# Side-chain replacements in a minibinder against an Aha1-like domain

The target was the activator of Hsp90 ATPase homologue 1/2-like C-terminal domain-containing protein from Robiginitomaculum sp.

Target sequence: MDNYTAVINTDKSPKDAFIVVSQDIGSWWSEFEGSLNKLGDEAIFSFKPNPTTWTFRVTGYEEQRYFELACVKANHPHEGLPATIREEWLGTKLIFEIEPDGDGSKITLTHKGLVPRLDCYEVCVGGWDHFFKNSLKNYLDSRRG

Starting binder: NNEKHSEKQEIIFLLEELLEFLYRMLKELRNRNGGKDEKSKELRKAIIFMIWSTMWALNRMQR

Here is the predicted structure of the unmutated complex.
């Protein structure tokens, strides 16, 4: 149980939460080019001015319930950290699980392969704490007032 | 419009300078005690959060 995992709750339905997680990911996480609409779709995510890019493939797509991305290319540098972190996300998976919670939803992120022994762990956990726990939560809460 | 562009570019420049400073702070803290210093852990977390917030702001400014 060493994979990064985090949970947020929202008053948005599983349908609306799924759309935000899967289709609005550029609004709460990273800009991307490509498509995330069905199994096998690929998207290139980037952070500027940092030269970070990742290519993810949709490997799980179950509306209202499950969205999974496998990292198929990775270049994730951070100044002051070992060069080996550039490819540490390669082969890892982002797994989003959505469960009904009353009229709303519970959203769980598991980053399968993001484990404490990775050189990037501390920085990447901080990234998910910022984007998943804070940005996504705020984005969900701001919709429809 | 030129005035708004100039103000936006000033903010972008300052955010880039802040980002460089934050990276240098993180590097310094990670070099202490071989990167295993428990006392600096909460400070490193705070700096990492600020790094990601600054990067987020830069991406929003350049959209």

All structures were computed, and every statement about binding is a prediction drawn from a modelled interface rather than a measurement.

## Trial 1: arginine in place of Phe49, lysine in place of Leu58

Should the binder carry these replacements, its affinity was predicted to fall steeply. On the binder's second helix, Phe49 had rested against target His130 and Leu58 against target Pro49. The variant could not be docked reliably, but charges at two hydrophobic contacts were a plausible cause. The starting design remained the template.

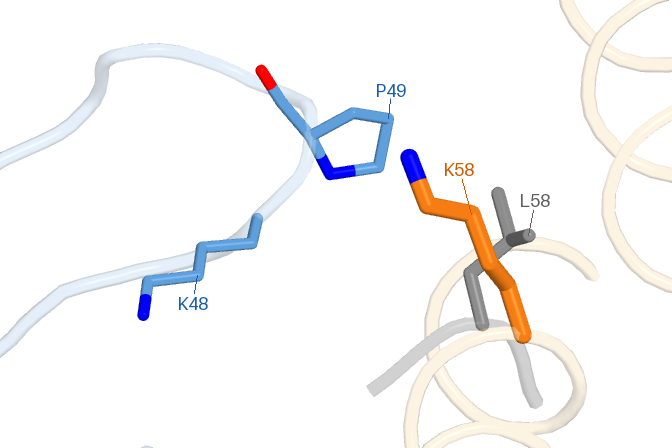
Lysine in place of Leu58, overlaid on the earlier pose near target Lys48 and Pro49, with the old side chain gray, the new orange and target residues blue. Dashes in these pictures mark polar contacts in a single prediction; the text goes by what most predictions agree on, which may be fewer bonds.

## Trial 2: glycine in place of Glu3, alanine in place of Phe49

Our model estimated that this pair left binding essentially unchanged. Position 3 had no lasting contact with the target in either form. Ala49 only grazed target His130, and binder Ser53 lost its hydrogen bond to that histidine. New contacts from binder Asn59 and Gln62 to target residues 46 to 48 may have compensated. Neither replacement was kept.

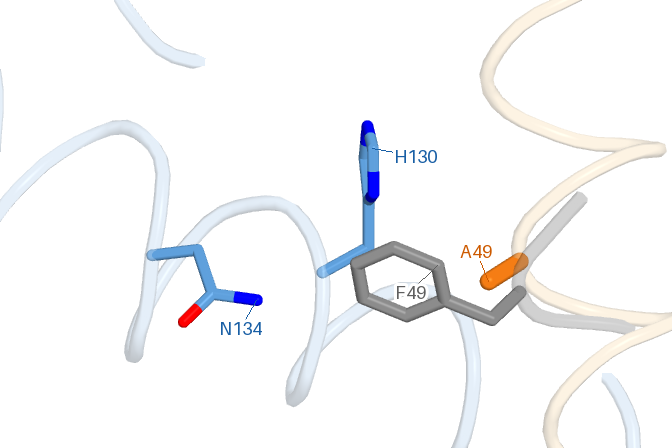
Alanine in place of Phe49, with target His130 and Asn134.

## Trial 3: valine in place of Lys27, tyrosine in place of Arg30

The binder bearing these first-helix replacements was predicted to outperform the template. Val27 lay against target Gly80, as the lysine had. Tyr30 kept the contact with target Leu81 and exchanged a salt bridge to target Glu122 for a hydrogen bond. Less flexible, more hydrophobic side chains probably suited this loop, although their contributions could not be separated. The variant became the template.

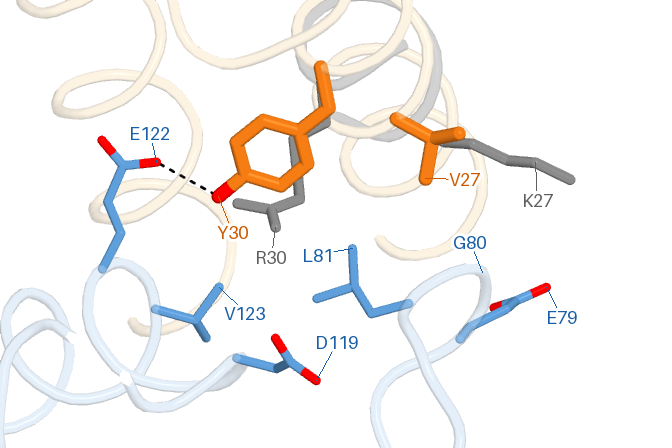
Tyrosine in place of Arg30 and valine in place of Lys27, with target Glu79, Gly80, Leu81, Asp119, Glu122 and Val123.

## Trial 4: histidine in place of Glu16 and of Lys36

With the template as the baseline, the two histidines lowered predicted affinity. His16 sat more closely against target Pro49 than the glutamate had, while His36, in the binder's loop, gave up a marginal contact with target Glu122. Losing a positive charge near that acid may have mattered, but the contacts offered no clear explanation. The pair was discarded.

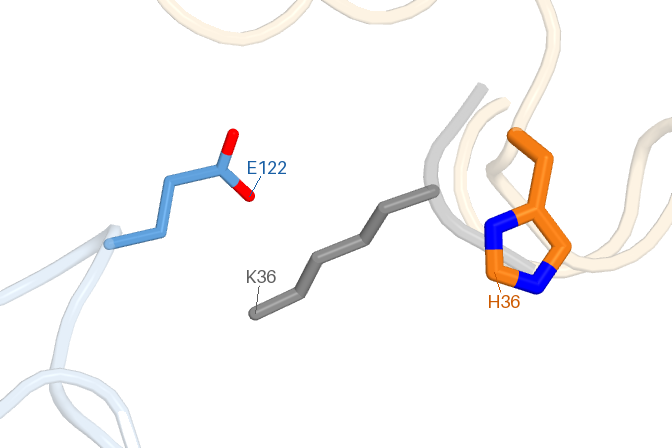
Histidine in place of Lys36, with target Glu122.

## Trial 5: arginine in place of Glu20, isoleucine in place of Leu58

Should the binder carry this pair, its affinity was expected to rise. Glu20 had held a negative charge close to target Glu79, whereas Arg20 lay against that residue without the repulsion. Ile58 preserved the hydrophobic contact with target Pro49. Relief of the charge conflict was the likelier cause, though it was not tested alone. Both replacements entered the template.

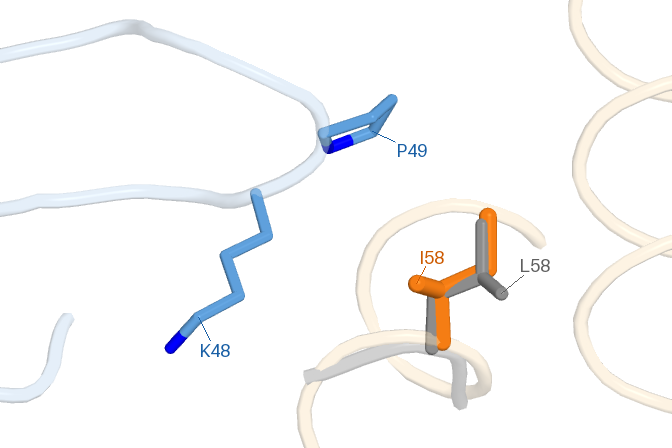
Isoleucine in place of Leu58, with target Lys48 and Pro49.

## Trial 6: methionine in place of Leu26, alanine in place of Asn59

Our model estimated that these replacements greatly diminished binding. Late in the second helix, Asn59 had contacted target Phe47 and Lys48 and hydrogen-bonded to the Lys48 backbone, a bond the alanine side chain could not make. Met26 pressed closer to target Val123, while binder Trp52 parted from target His78. Either the lost bond or crowding could have been responsible, and the template stood.

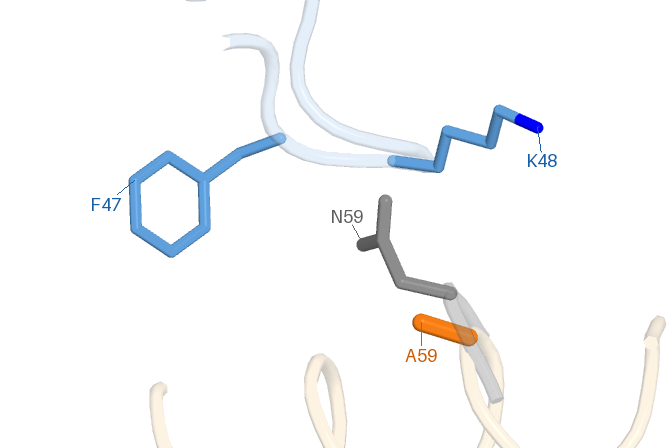
Alanine in place of Asn59, with target Phe47 and Lys48.

## Trial 7: alanine in place of Ser53, glutamine in place of Asn59

The binder bearing this pair was predicted to underperform the template. Ala53 lacked the hydroxyl that had bonded to target His130. Gln59 still met target Phe47, but its amide, one carbon farther out, no longer bonded to the target's Lys48 backbone. The two missing hydrogen bonds plausibly explained the decline, and neither replacement was retained.

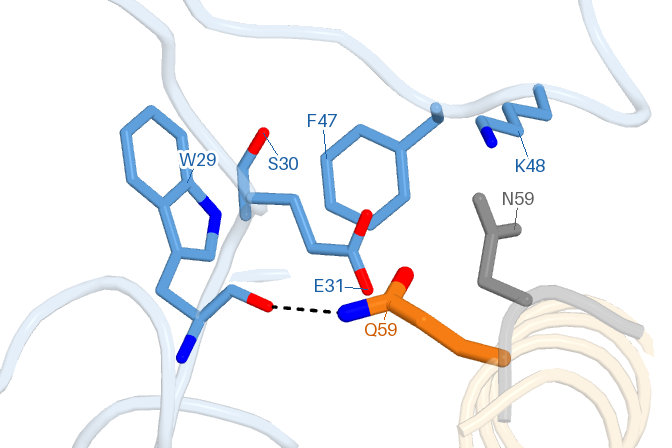
Glutamine in place of Asn59, with target Trp29, Ser30, Glu31, Phe47 and Lys48.

## Trial 8: aspartate in place of Glu16, glutamine in place of Tyr23

Relative to the template, these first-helix replacements reduced computed affinity. Tyr23 had lain against target His78 and Glu79 and hydrogen-bonded to the histidine, whereas Gln23 merely brushed target Asn50. The shorter Asp16 drew back from target Pro49, where the template's glutamate now rested. Binder Trp52 and Asn59 also lost contact with target His78 and Phe47, respectively. The variant was set aside.

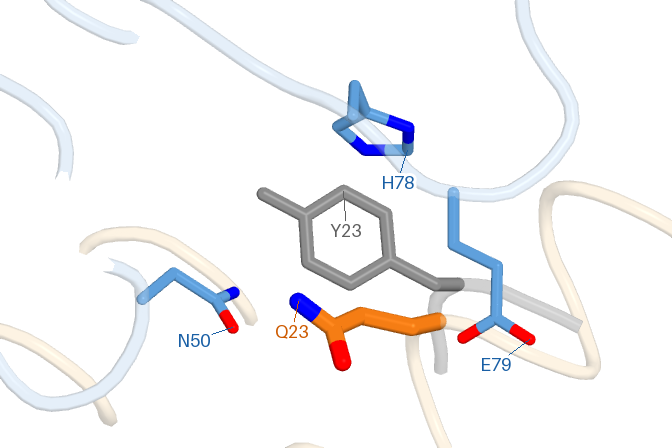
Glutamine in place of Tyr23, with target Asn50, His78 and Glu79.

## Trial 9: glutamine in place of Tyr23, glutamate in place of Gln62

Should the binder carry these replacements, its affinity was predicted to fall. Position 62 remained at the fringe of target Lys48, while the losses at binder positions 23, 52 and 59 matched those of the preceding trial. Their recurrence with a different partner implicated the missing tyrosine. The template was unchanged.

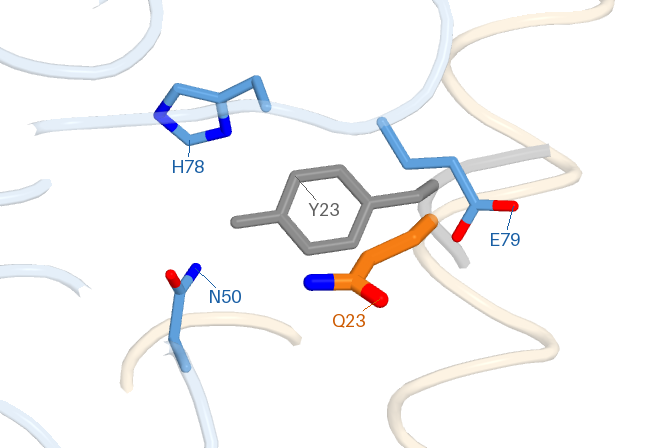
Glutamine in place of Tyr23, with target Asn50, His78 and Glu79.

## Trial 10: isoleucine in place of Leu19, valine in place of Ile48

Our model estimated that this pair sharply weakened binding. Ile19 still met target Pro49. On the second helix, the smaller Val48 retained target Val123 and Gly126 but no longer reached Glu122. Binder Trp52 lost target His78, and binder Asn59 lost its backbone hydrogen bond. So large an effect from conservative changes suggested a close steric fit, and both were dropped.

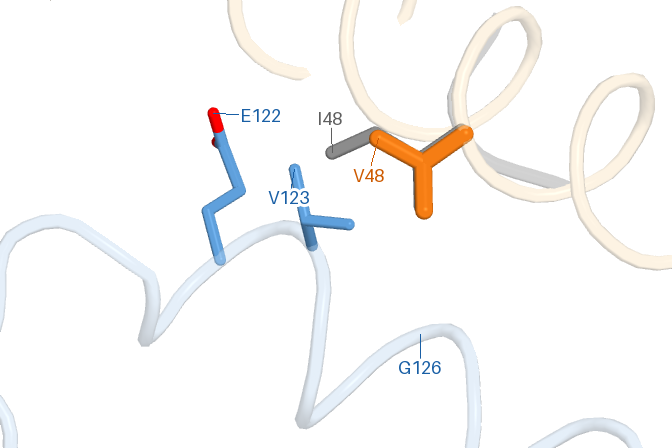
Valine in place of Ile48, with target Glu122, Val123 and Gly126.

## Trial 11: asparagine in place of Val27, histidine in place of Arg44

The binder bearing these replacements was predicted to fall far short of the template. Asn27 stayed against target Gly80 and added a hydrogen bond to the target's Glu79 backbone. On the second helix, Arg44 had formed a salt bridge with target Glu122, which became a hydrogen bond with His44. The mostly neutral histidine was probably a poor substitute for a full charge. Neither was adopted.

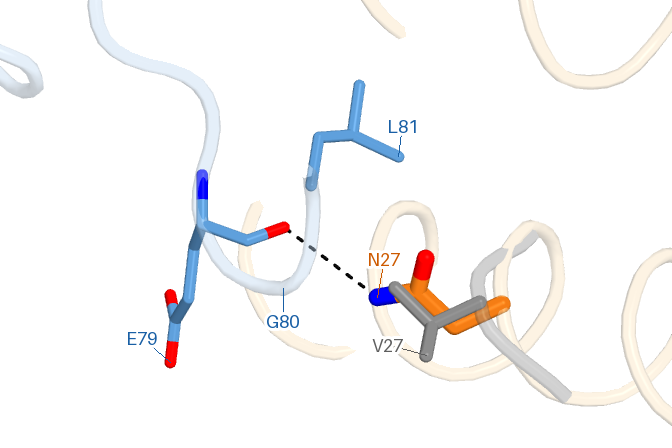
Asparagine in place of Val27, with target Glu79, Gly80 and Leu81.

## Trial 12: glutamate in place of Arg44, arginine in place of Gln62

Against the template baseline, this pair greatly lowered predicted affinity. Glu44 set a like charge beside target Glu122, and binder Tyr30 lost its hydrogen bond to that residue. Arg62, like the glutamine, scarcely reached target Lys48. The reversed charge at position 44 was the more probable cause, and the template was retained.

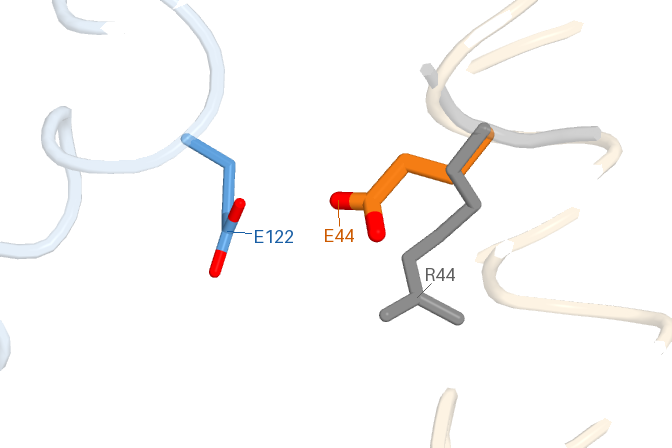
Glutamate in place of Arg44, with target Glu122.

## Trial 13: phenylalanine in place of Tyr23, tyrosine in place of Arg44

Should the binder carry both replacements, its affinity was expected to drop severely. No dependable pose emerged, so the new contacts were unknown. Chemically, Phe23 lacked the hydroxyl for bonding to target His78, and Tyr44 lacked the charge for pairing with target Glu122. The variant was not carried forward.

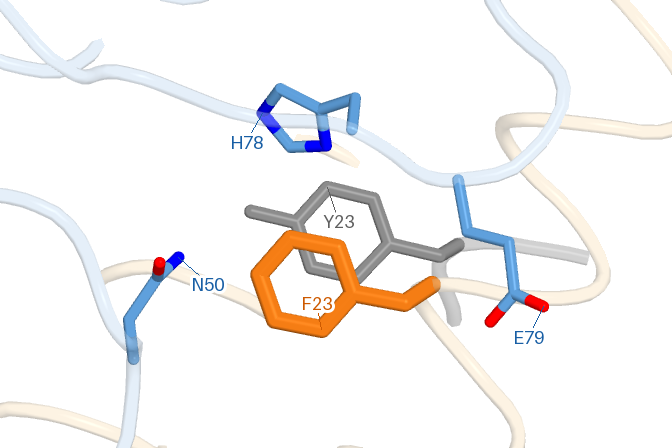
Phenylalanine in place of Tyr23, with target Asn50, His78 and Glu79.

## Trial 14: asparagine in place of Arg20 and of Arg44

Our model estimated that the two asparagines greatly diminished binding, and the binder's placement was again uncertain. The arginines had faced target Glu79 and Glu122, and short, neutral amides presumably supplied neither their reach nor their attraction to these acids. Both arginines stayed in the template.

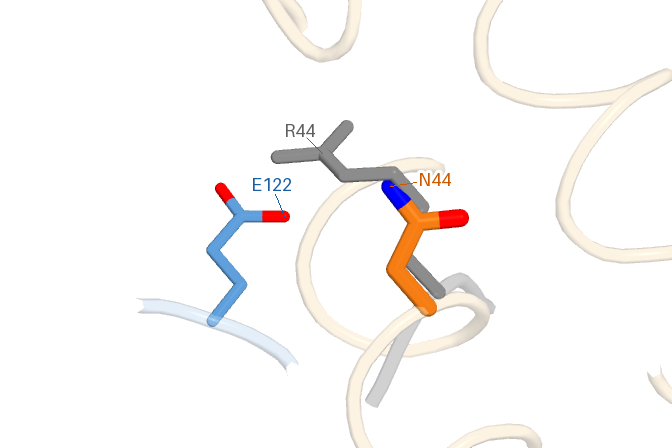
Asparagine in place of Arg44, with target Glu122.

## Trial 15: methionine in place of Leu19, histidine in place of Asn59

The binder bearing this pair was predicted to perform far below the template. Met19 maintained contact with target Pro49, but His59 lay against target Glu31, abandoning Phe47, Lys48 and the backbone hydrogen bond. Every replacement of Asn59 had removed that bond and accompanied a decline, which suggested that it mattered. The pair was rejected.

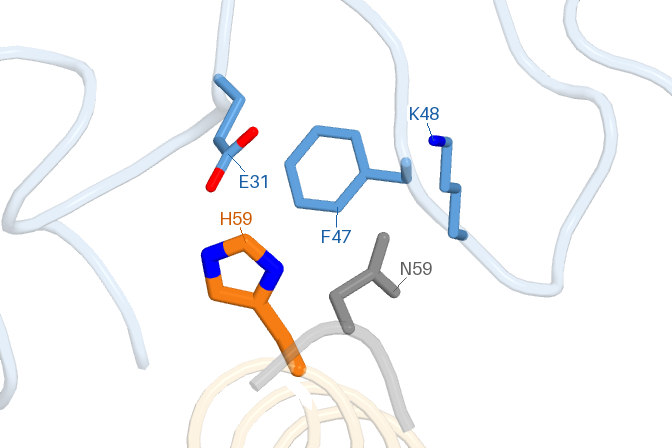
Histidine in place of Asn59, with target Glu31, Phe47 and Lys48.

## Trial 16: alanine in place of Glu16, methionine in place of Phe49

Compared with the template, these replacements markedly lowered computed affinity. Ala16 no longer reached target Pro49. Met49 kept target His130 and added Gly126, while binder Trp52 lost target His78. Because alanine had been tolerated at position 49 earlier, the missing ring alone was an unconvincing explanation, and the cause remained unresolved. Neither replacement was kept.

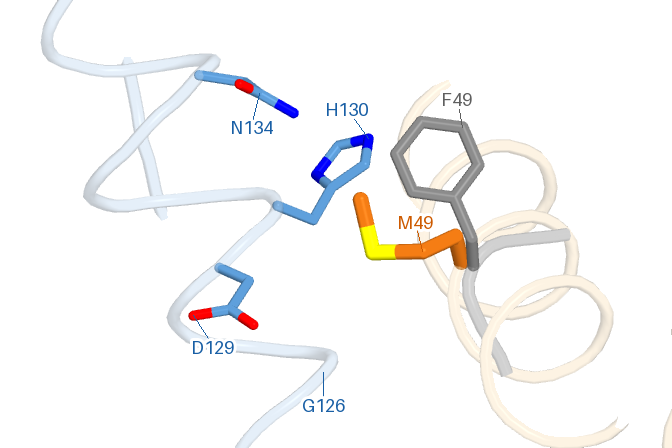
Methionine in place of Phe49, with target Gly126, Asp129, His130 and Asn134.

## Trial 17: histidine in place of Tyr23, isoleucine in place of Trp56

Should the binder carry this pair, its affinity was predicted to decline. His23 retained the hydrogen bond to target His78 but lost contact with Glu79. On the second helix, Ile56 still met target His130 and Phe131. Binder Trp52 shifted from target His78 toward Gly126. The smaller side chains probably filled the interface less well, and the template stood.

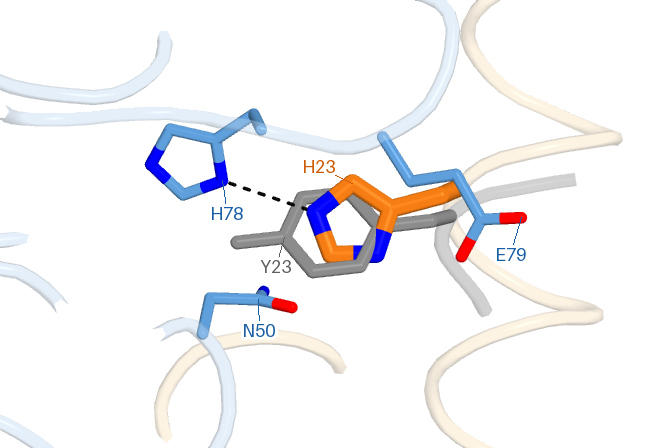
Histidine in place of Tyr23, with target Asn50, His78 and Glu79.

## The resulting design and the target's preferences

The best design was that of trial 5, with arginine in place of Glu20, valine in place of Lys27, tyrosine in place of Arg30 and isoleucine in place of Leu58. It was predicted to bind far better than the starting design, through a confidently modelled interface.

Final binder: NNEKHSEKQEIIFLLEELLRFLYRMLVELYNRNGGKDEKSKELRKAIIFMIWSTMWAINRMQR

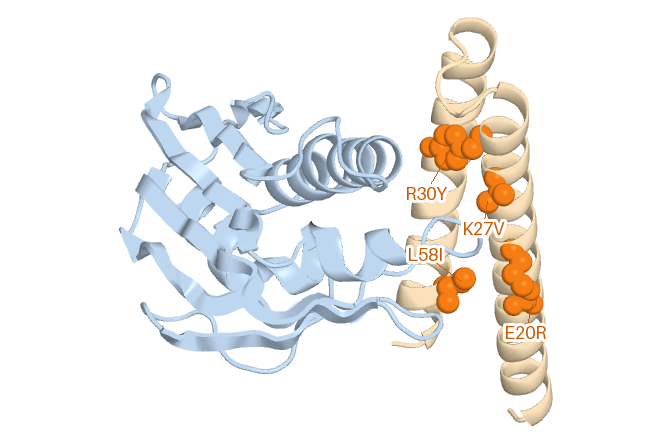
The final complex, with the target pale blue, the binder pale orange and side chains differing from the start as orange spheres.

The predictions favored a hydrophobic centre on the binder's second helix, with Ile48, Trp52 and Trp56 covering the target helix from Glu122 to Phe131. Trp52, never replaced, also bonded to the target's Val123 backbone, and its contact with target His78 vanished in many variants predicted to be weaker. Binder Leu19 and Ile58 supplied aliphatic surfaces for target Pro49, as binder Val27 did for target Gly80.

Around this centre, the predictions favored arginines at binder positions 20 and 44, facing target Glu79 and Glu122, and tyrosines at 23 and 30, bonding to target His78 and Glu122. They also favored the short polar side chains of binder Ser53 and Asn59, which reached target His130 and the Lys48 backbone.

They disfavored acids beside the target's glutamates, charges at the hydrophobic contacts, smaller side chains at binder positions 23, 48 and 56, and every substitute tried for Arg44 or Asn59. Since replacements always came in pairs, these preferences for individual positions remained inferences.